Researcher: The starting design is a nanobody against a glycoside protein, or possibly one domain of it.

Target: MRFPQSVPAWEALLLAAGVRASTAALWAPIFFTTILATSFSKGPGELPDFLSTTLHECGKLERLKESGMYSAARIREIGNSQPVGSRWRSLVPRADALAYNEGAFFEAVYGGRLGNDQPGDGALYPGRGLIMLTGKANYRWQGDRSGQDLVGIPDLAAQPHFALEFALDYWEGRVPDAIIGDAKAIRKIINGGTIGLEDVVSIKAKITRALA

Binder: DVQLVESGGGLVQPGGSLRLSCAASGFTFELYRMGWFRQAPGKEREFIGAIFVLTGFTYYAISERGRFTISRDNSKNTLYLQMNSLRPEDTAVYYCAAGEKGYRSRRREKYYTYWGQGTLVTVSS

Folding the sequences together gives this model.
């Protein structure tokens, strides 16, 4: 296959995968400087699976931070669909106070979880990046691995250079060599089931054709 | 051969300003993450900030925000550190460093492969 070896080649690949033109132009130099043919422990043949999975997870590079902007009706709908005792269910009485109040919403959802042990931590460490790194403990863990102060500067996790580096770190740590090429097996590793499999397969087919 | 050469250090009064330069050669400058570090006598080397040269994105240690600015001139293969409102505690040897293009899991705790020899900055009245 033709592994992209220039900024224009990366831009063309992202466009073929369905990334919007302005987004592809922005991200192409970031992909070019971050991903080499040797970045994958199993070789450059991992690229179609990595890129299709990653693009699905981040809405084709349009979502780098989790949205906490829910209507009161949506909070009640989700909360009422959850078991008694769940965090989402516990939000229902507060739905009007949390609606479109992103900081308060994230504090209510994530406070006291994932290492968010200080007041306000839930609002500081929502999902960021291409793989939605979430929670103070996870930000600390990734920061320690990468030599970055993600706890002190959490917005770095949503910066495109770091978002892509952390997605590669996650990919290389979580996806076994044996299942490369098997989109269904990869989805099960990534989200525990097959939700989104059709989209991943569709994107992968476009990527594979563009790399042929 | 890769070479990073810092310059512009010297003696400056408290409250003054200084611009450091780092001339880079032996590699394709645009493909690197470039950083500034400093080391005061008897202390550990301290990260100041970095720039992704191709895109121009900069980021800084939280303690250095607001007084220091990193920039580059790709036509001269040169990295800059503009330091304003200098204080005696800014006295240190200042180093530039270059991190290679690409993700390397085996090297993630050491993102910077090449280092300059340093330039001394003394802030004293």
């Amino acid at each position: 296959m033709r592994f992209p070896q220039s900024v224009p080649a990366w831009e063309a690949l992202l466009l073929a995968a369905g990334v919007r033109a302005s987004t592809a132009a922005l991200w192409a130099p970031i992909f070019f400087t971050t991903i080499l043919a040797t970045s994958f422990s199993k070789g450059p043949g991992e690229l179609p699976d990595f890129l299709s999975t990653t693009l699905h997870e981040c809405g084709k590079l349009e979502r780098l931070k989790e949205s906490g902007m829910y209507s009161a009706a949506r909070i009640r709908e989700i909360g009422n669909s959850q078991p008694v005792g769940s965090r989402w269910r516990s939000l229902v009485p507060r739905a009007d106070a949390l609606a479109y109040n992103e900081g308060a919403f994230f504090e209510a959802v994530y406070g006291g979880r994932l290492g968010n042990d200080q007041p306000g931590d839930g609002a500081l460490y929502p999902g960021r990046g291409l793989i939605m790194l979430t929670g103070k403990a996870n930000y600390r863990w990734q920061g320690d691995r990468s030599g970055q102060d993600l706890v002190g500067i959490p917005d770095l996790a949503a910066q495109p250079h770091f978002a892509l580096e952390f997605a590669l770190d996650y990919w290389e740590g979580r996806v076994p060599d044996a299942i490369i090429g098997d989109a269904k097996a990869i989805r099960k590793i990534i989200n525990g089931g097959t939700i989104g499999l059709e989209d991943v397969v569709s994107i992968k087919a476009k990527i594979t054709r563009a790399l042929a | 051969d890769v070479q990073l050469v810092e310059s512009g250090g010297g003696l400056v009064q408290p409250g003054g300003s200084l611009r450091l330069s780092c001339a880079a050669s032996g590699f394709t400058f645009e493909l690197y993450r470039m950083g500034w570090f400093r080391q005061a006598p008897g202390k550990e080397r301290e990260f100041i900030g970095a720039i992704f040269v191709l895109t121009g994105f900069t980021y800084y240690a939280i303690s250095e925000r607001g007084r220091f600015t990193i920039s580059r001139d790709n036509s001269k293969n040169t990295l800059y550190l503009q330091m304003n409102s200098l204080r005696p505690e800014d006295t240190a040897v200042y180093y530039c460093a270059a991190g290679e293009k690409g993700y390397r899991s085996r090297r993630r705790e050491k993102y910077y492969t090449y280092w300059g020899q340093g330039t001394l900055v003394t802030v004293s009245s």

How does it sit?

Modeller: All structures and binding effects here are computed, not measured. Numbering is sequential along each chain, not by an antibody scheme.

In the binder's CDR2, F52 rests against target H161 and F162, L54 against P29 and T33, F57 against Q159, and Y59 against Q148 and F162. In CDR1, L31 touches target F32, and R33 forms a salt bridge with target E165. CDR3 residues 101 to 103 hydrogen-bond to the target backbone from F32 to T34. This design is the first reference, and any that improves on it takes over.

Researcher: Does F57D leave the binder's affinity intact?

Modeller: No, predicted affinity drops sharply. The ring that lies against target Q159 becomes a short, charged side chain, and no reliable pose emerges. Aspartate probably covers that surface poorly and is costly to bury.

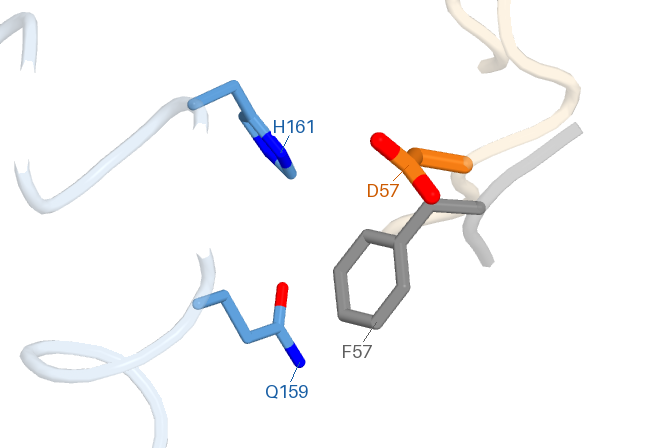
F57D beside target Q159 and H161, with the old side chain gray, the new one orange and target residues blue. Each close-up shows one of several predicted models, with close polar atoms joined by dashes; the discussion ignores those that don't recur across predictions.

Researcher: In what direction, if any, would L54M+F57K move binding?

Modeller: Far downward, by prediction. Both replacements alter CDR2 packing, at target P29 and T33 and at Q159. The binder cannot be placed with confidence, and neither replacement can be blamed alone.

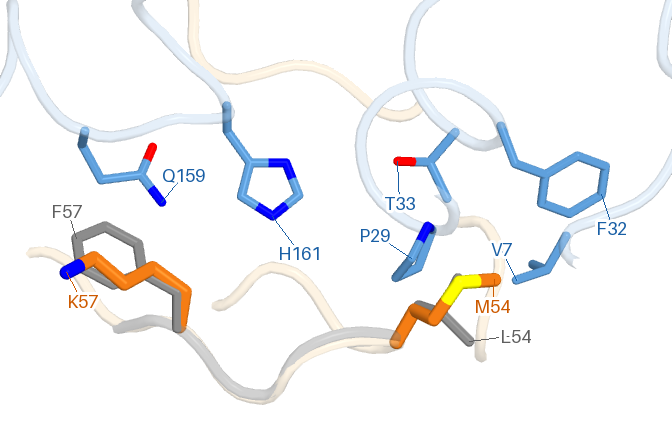
L54M+F57K laid onto the reference pose, near target P29, T33 and Q159.

Researcher: After R33I, does the binder attach better than before?

Modeller: No, it is predicted to attach less well. Isoleucine cannot keep the salt bridge to target E165 and finds no lasting contact. The pose shifts, and although binder R106 picks up E165, F52 loses target F162. Arginine may help position this design.

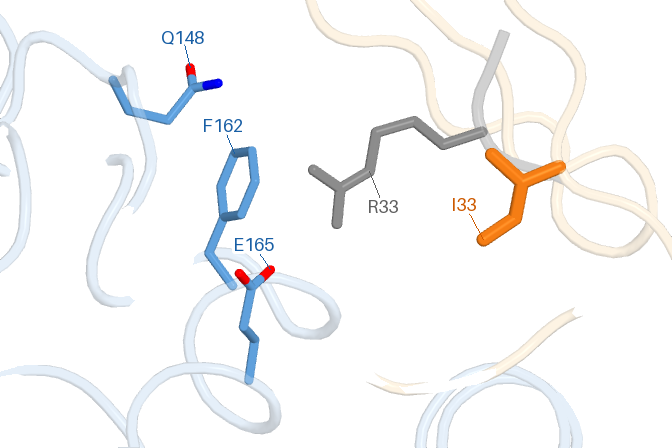
R33I with target Q148, F162 and E165.

Researcher: Is affinity preserved with F52Y+Y103F+R108N?

Modeller: No, computed affinity falls steeply. Position 52 gains a hydroxyl beside target H161 and F162, 103 loses the hydroxyl suited to bonding target D169, and 108 sheds a positive charge near target R145. Without a dependable pose, their effects cannot be separated.

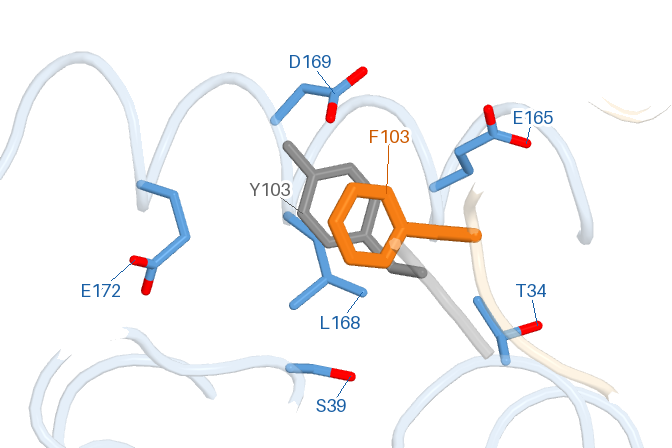
Y103F with target T34, L168 and D169.

Researcher: Which way would R33G+Y59M+E109Y move binding?

Modeller: Strongly downward in the model, with no trustworthy pose. The binder gives up its bridge to target E165 and its ring against Q148 and F162, while its E109 has no stable contact to lose. Either loss could contribute.

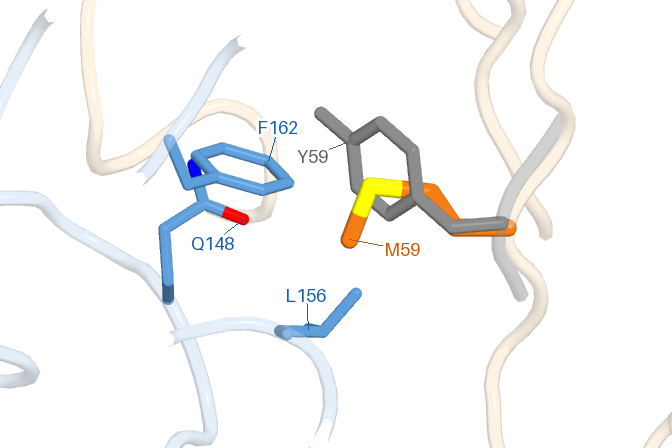
Y59M laid onto the reference pose, near target Q148, L156 and F162.

Researcher: Does the binder attach better after Y103K+E109G?

Modeller: Yes, it is predicted to attach better. Yet K103 keeps none of the tyrosine's contacts with target T34, L168 and D169, G109 only grazes target R145, and binder Y111 leaves target S146. The contacts do not explain the gain. This design becomes the reference, carrying both replacements forward.

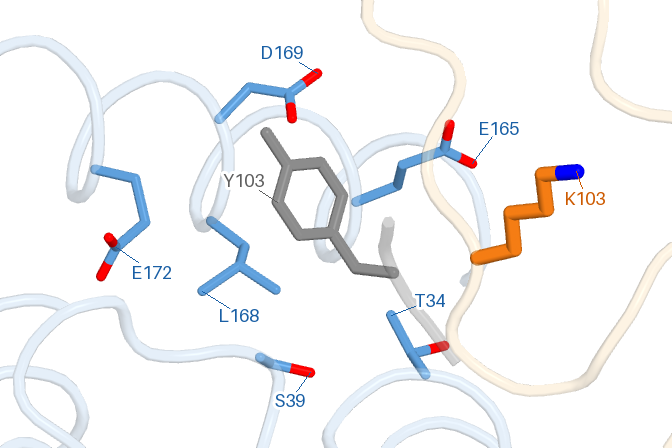
Y103K with target T34, L168 and D169.

Researcher: Does R33I+R106G leave that affinity intact?

Modeller: No, predicted affinity drops a long way. The bridge to target E165 goes, and position 106 trades a backbone hydrogen bond with target R145 for faint contact with S146 to Q148. In the shifted pose, binder S105 and R107 gain hydrogen bonds, apparently without compensating.

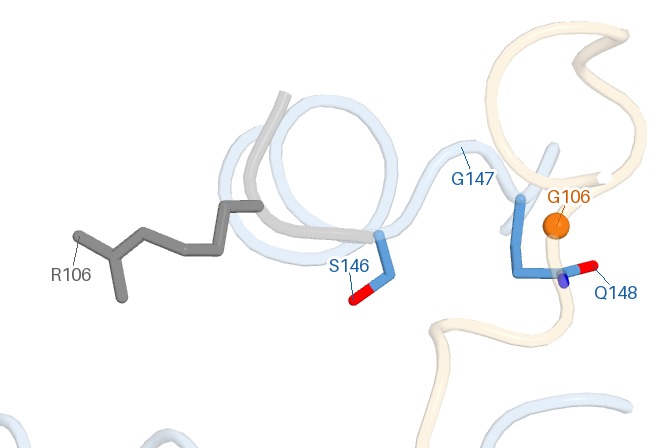
R106G near target S146, G147 and Q148, with the old binder laid onto the new pose.

Researcher: In what direction would F52M+R104V+S105N take binding?

Modeller: Steeply downward, as modelled. The binder loses its ring against target H161 and F162, and valine cannot reproduce the salt bridge that R104 makes with target D169 in the reference. Binder S105 has only glancing contacts there. No convincing pose shows what the new residues do.

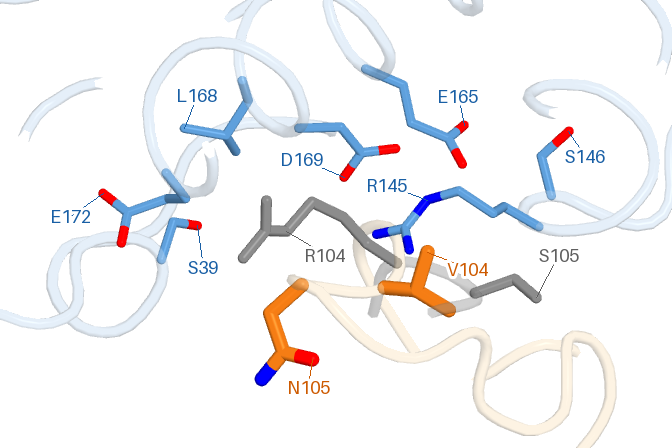
R104V+S105N laid onto the reference pose, near target R145, L168 and D169.

Researcher: With F52Q+Y59V+R108Y, does the binder hold on better?

Modeller: No, it is expected to hold far less well, and its placement is uncertain. Binder R108 merely brushes target D144 in the reference, whereas F52 and Y59 both lean on target F162. Removing those two rings is the likelier cause.

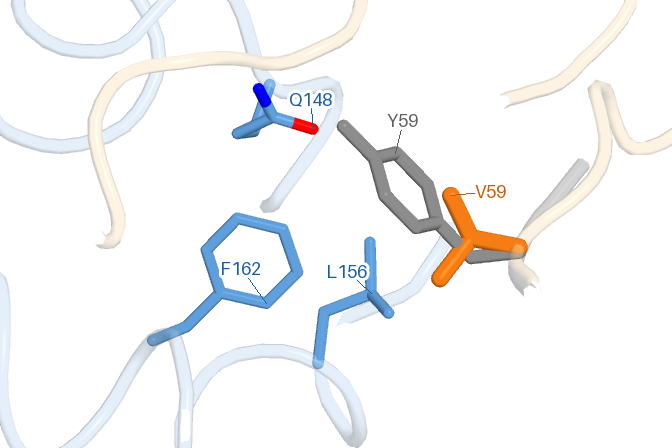
Y59V laid onto the reference pose, near target Q148, L156 and F162.

Researcher: Does affinity stay intact with F52Y+K101R?

Modeller: No, predicted affinity drops. Y52 keeps target H161 but loses F162, and binder I62 loses target G152. R101 retains the lysine's hydrogen bond to the target F32 backbone and its packing against T33 and L36, and adds packing against F32. The contacts point toward position 52.

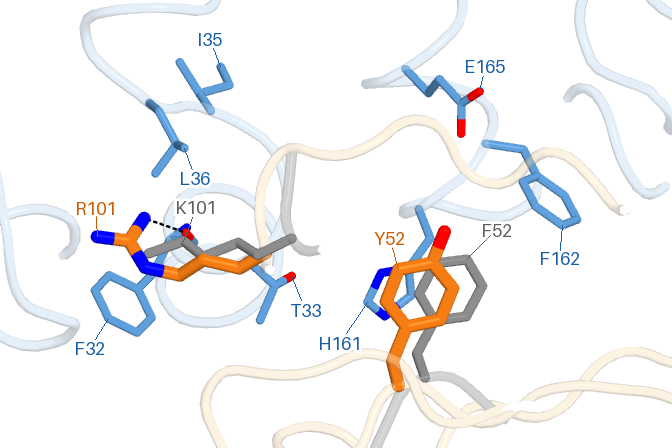
F52Y+K101R with target F32, T33, L36, H161 and F162.

Researcher: Which way, if any, would L54W shift binding?

Modeller: Far downward, by prediction. In the reference, leucine fits against target P29, F32 and T33. Tryptophan keeps the latter two and reaches V7, but both it and binder T55 lose P29. The large ring probably pushes the loop off that proline.

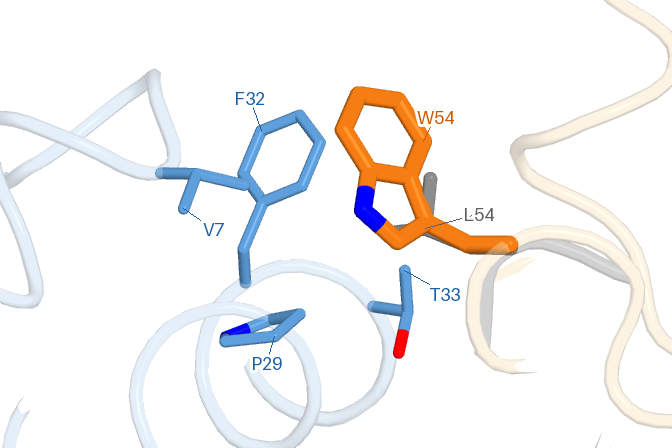
L54W with target V7, P29, F32 and T33.

Researcher: After F52K, does the binder attach better?

Modeller: No, its modelled attachment is much weaker, with no credible pose. This single replacement puts a flexible, charged chain where a ring meets target H161 and F162, suggesting that the patch needs a nonpolar partner.

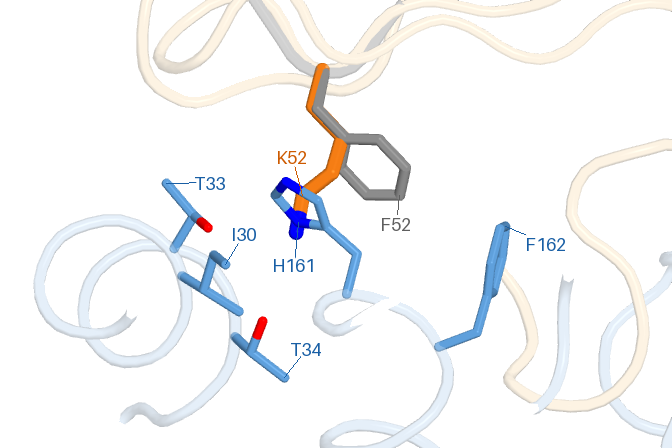
F52K laid onto the reference pose, near target I30, H161 and F162.

Researcher: Does K101R alone leave affinity intact?

Modeller: Predicted affinity actually increases. Arginine preserves the bond to the target F32 backbone and the contacts with T33 and L36, while also lying against F32, perhaps helped by its broad, flat end. Binder R104 and R108 gain packing against target E165 and G147, respectively. Since F52Y+K101R loses against the same reference, that loss traces to F52Y. K101R joins the reference.

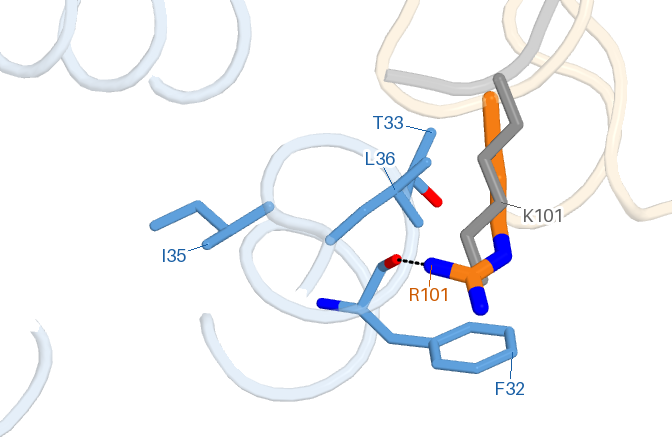
K101R with target F32, T33, I35 and L36.

Researcher: In what direction would F57R+G109Q+Y111N move binding?

Modeller: Sharply downward in the prediction, leaving no reliable pose. In this reference, F57 covers target Q159 and H161, Y111 hydrogen-bonds to target S146 and E165, and G109 has no persistent contact. Losing either aromatic residue could be responsible.

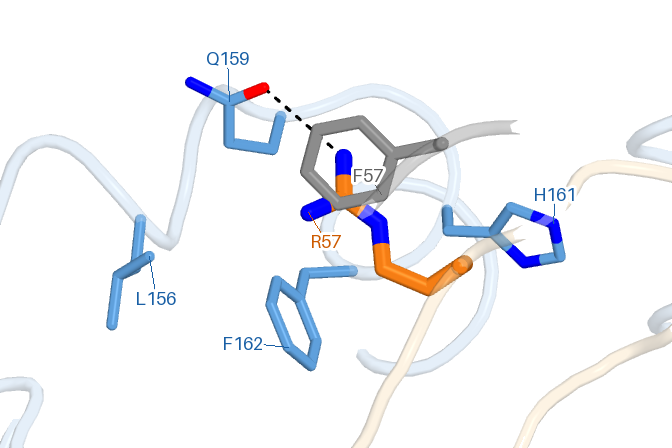
F57R with target Q159, H161 and F162.

Researcher: Does the binder attach better after E30R+R104K+R106G?

Modeller: Yes, it is predicted to attach better, and all three replacements are kept. Position 30 has no stable contact either way. K104 exchanges the salt bridge with target D169 for a hydrogen bond to the target R145 backbone, and G106 removes a positive charge near R145. Binder S105 now bonds to target Q148 and E165 and touches F162, although R33 loses its bridge and Y59 loses target Q148. Less repulsion and a more flexible loop may help, but no replacement is isolated.

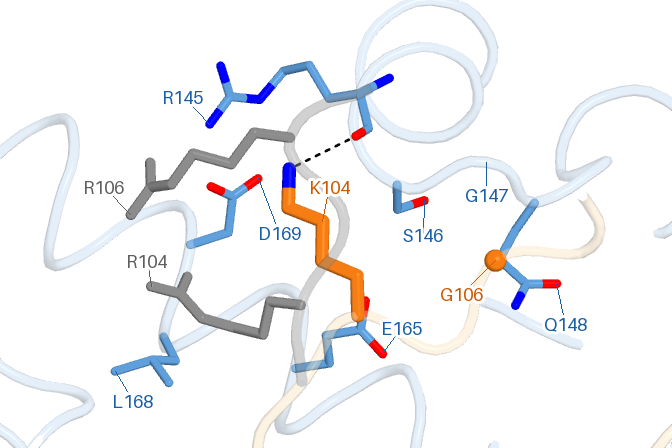
R104K+R106G with target R145, Q148, E165 and D169.

Researcher: Which design is best overall?

Modeller: The one carrying E30R+K101R+Y103K+R104K+R106G+E109G. It is predicted to bind far better than the start, with a confidently modelled interface.

Sequence: DVQLVESGGGLVQPGGSLRLSCAASGFTFRLYRMGWFRQAPGKEREFIGAIFVLTGFTYYAISERGRFTISRDNSKNTLYLQMNSLRPEDTAVYYCAAGERGKKSGRRGKYYTYWGQGTLVTVSS

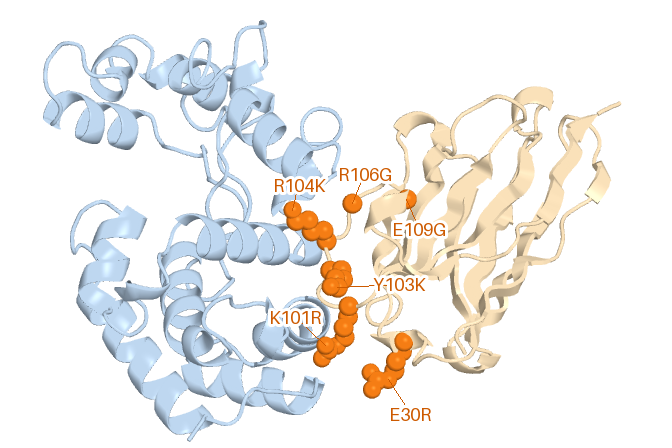
The final complex, with the target pale blue, the binder pale orange and side chains that differ from the start as orange spheres.

Researcher: What does this target want from a binder?

Modeller: The predictions favor an aromatic CDR2 face, with F52, F57 and Y59 around target Q159, H161 and F162, though Y59 is never changed alone. Beside it, a modestly sized L54 and T55 cover target P29. In CDR3, they favor arginine at 101 against target F32, T33 and L36, a backbone bond from G102 to target T33, and a loop that lets K104, S105 and R107 hydrogen-bond around target R145, G147, Q148 and E165.

They disfavor lysine or even tyrosine at binder position 52, charge at 57 and tryptophan's bulk at 54. Every design replacing R33 also fares worse, so keeping it is favored, even though its salt bridge is absent from the best design.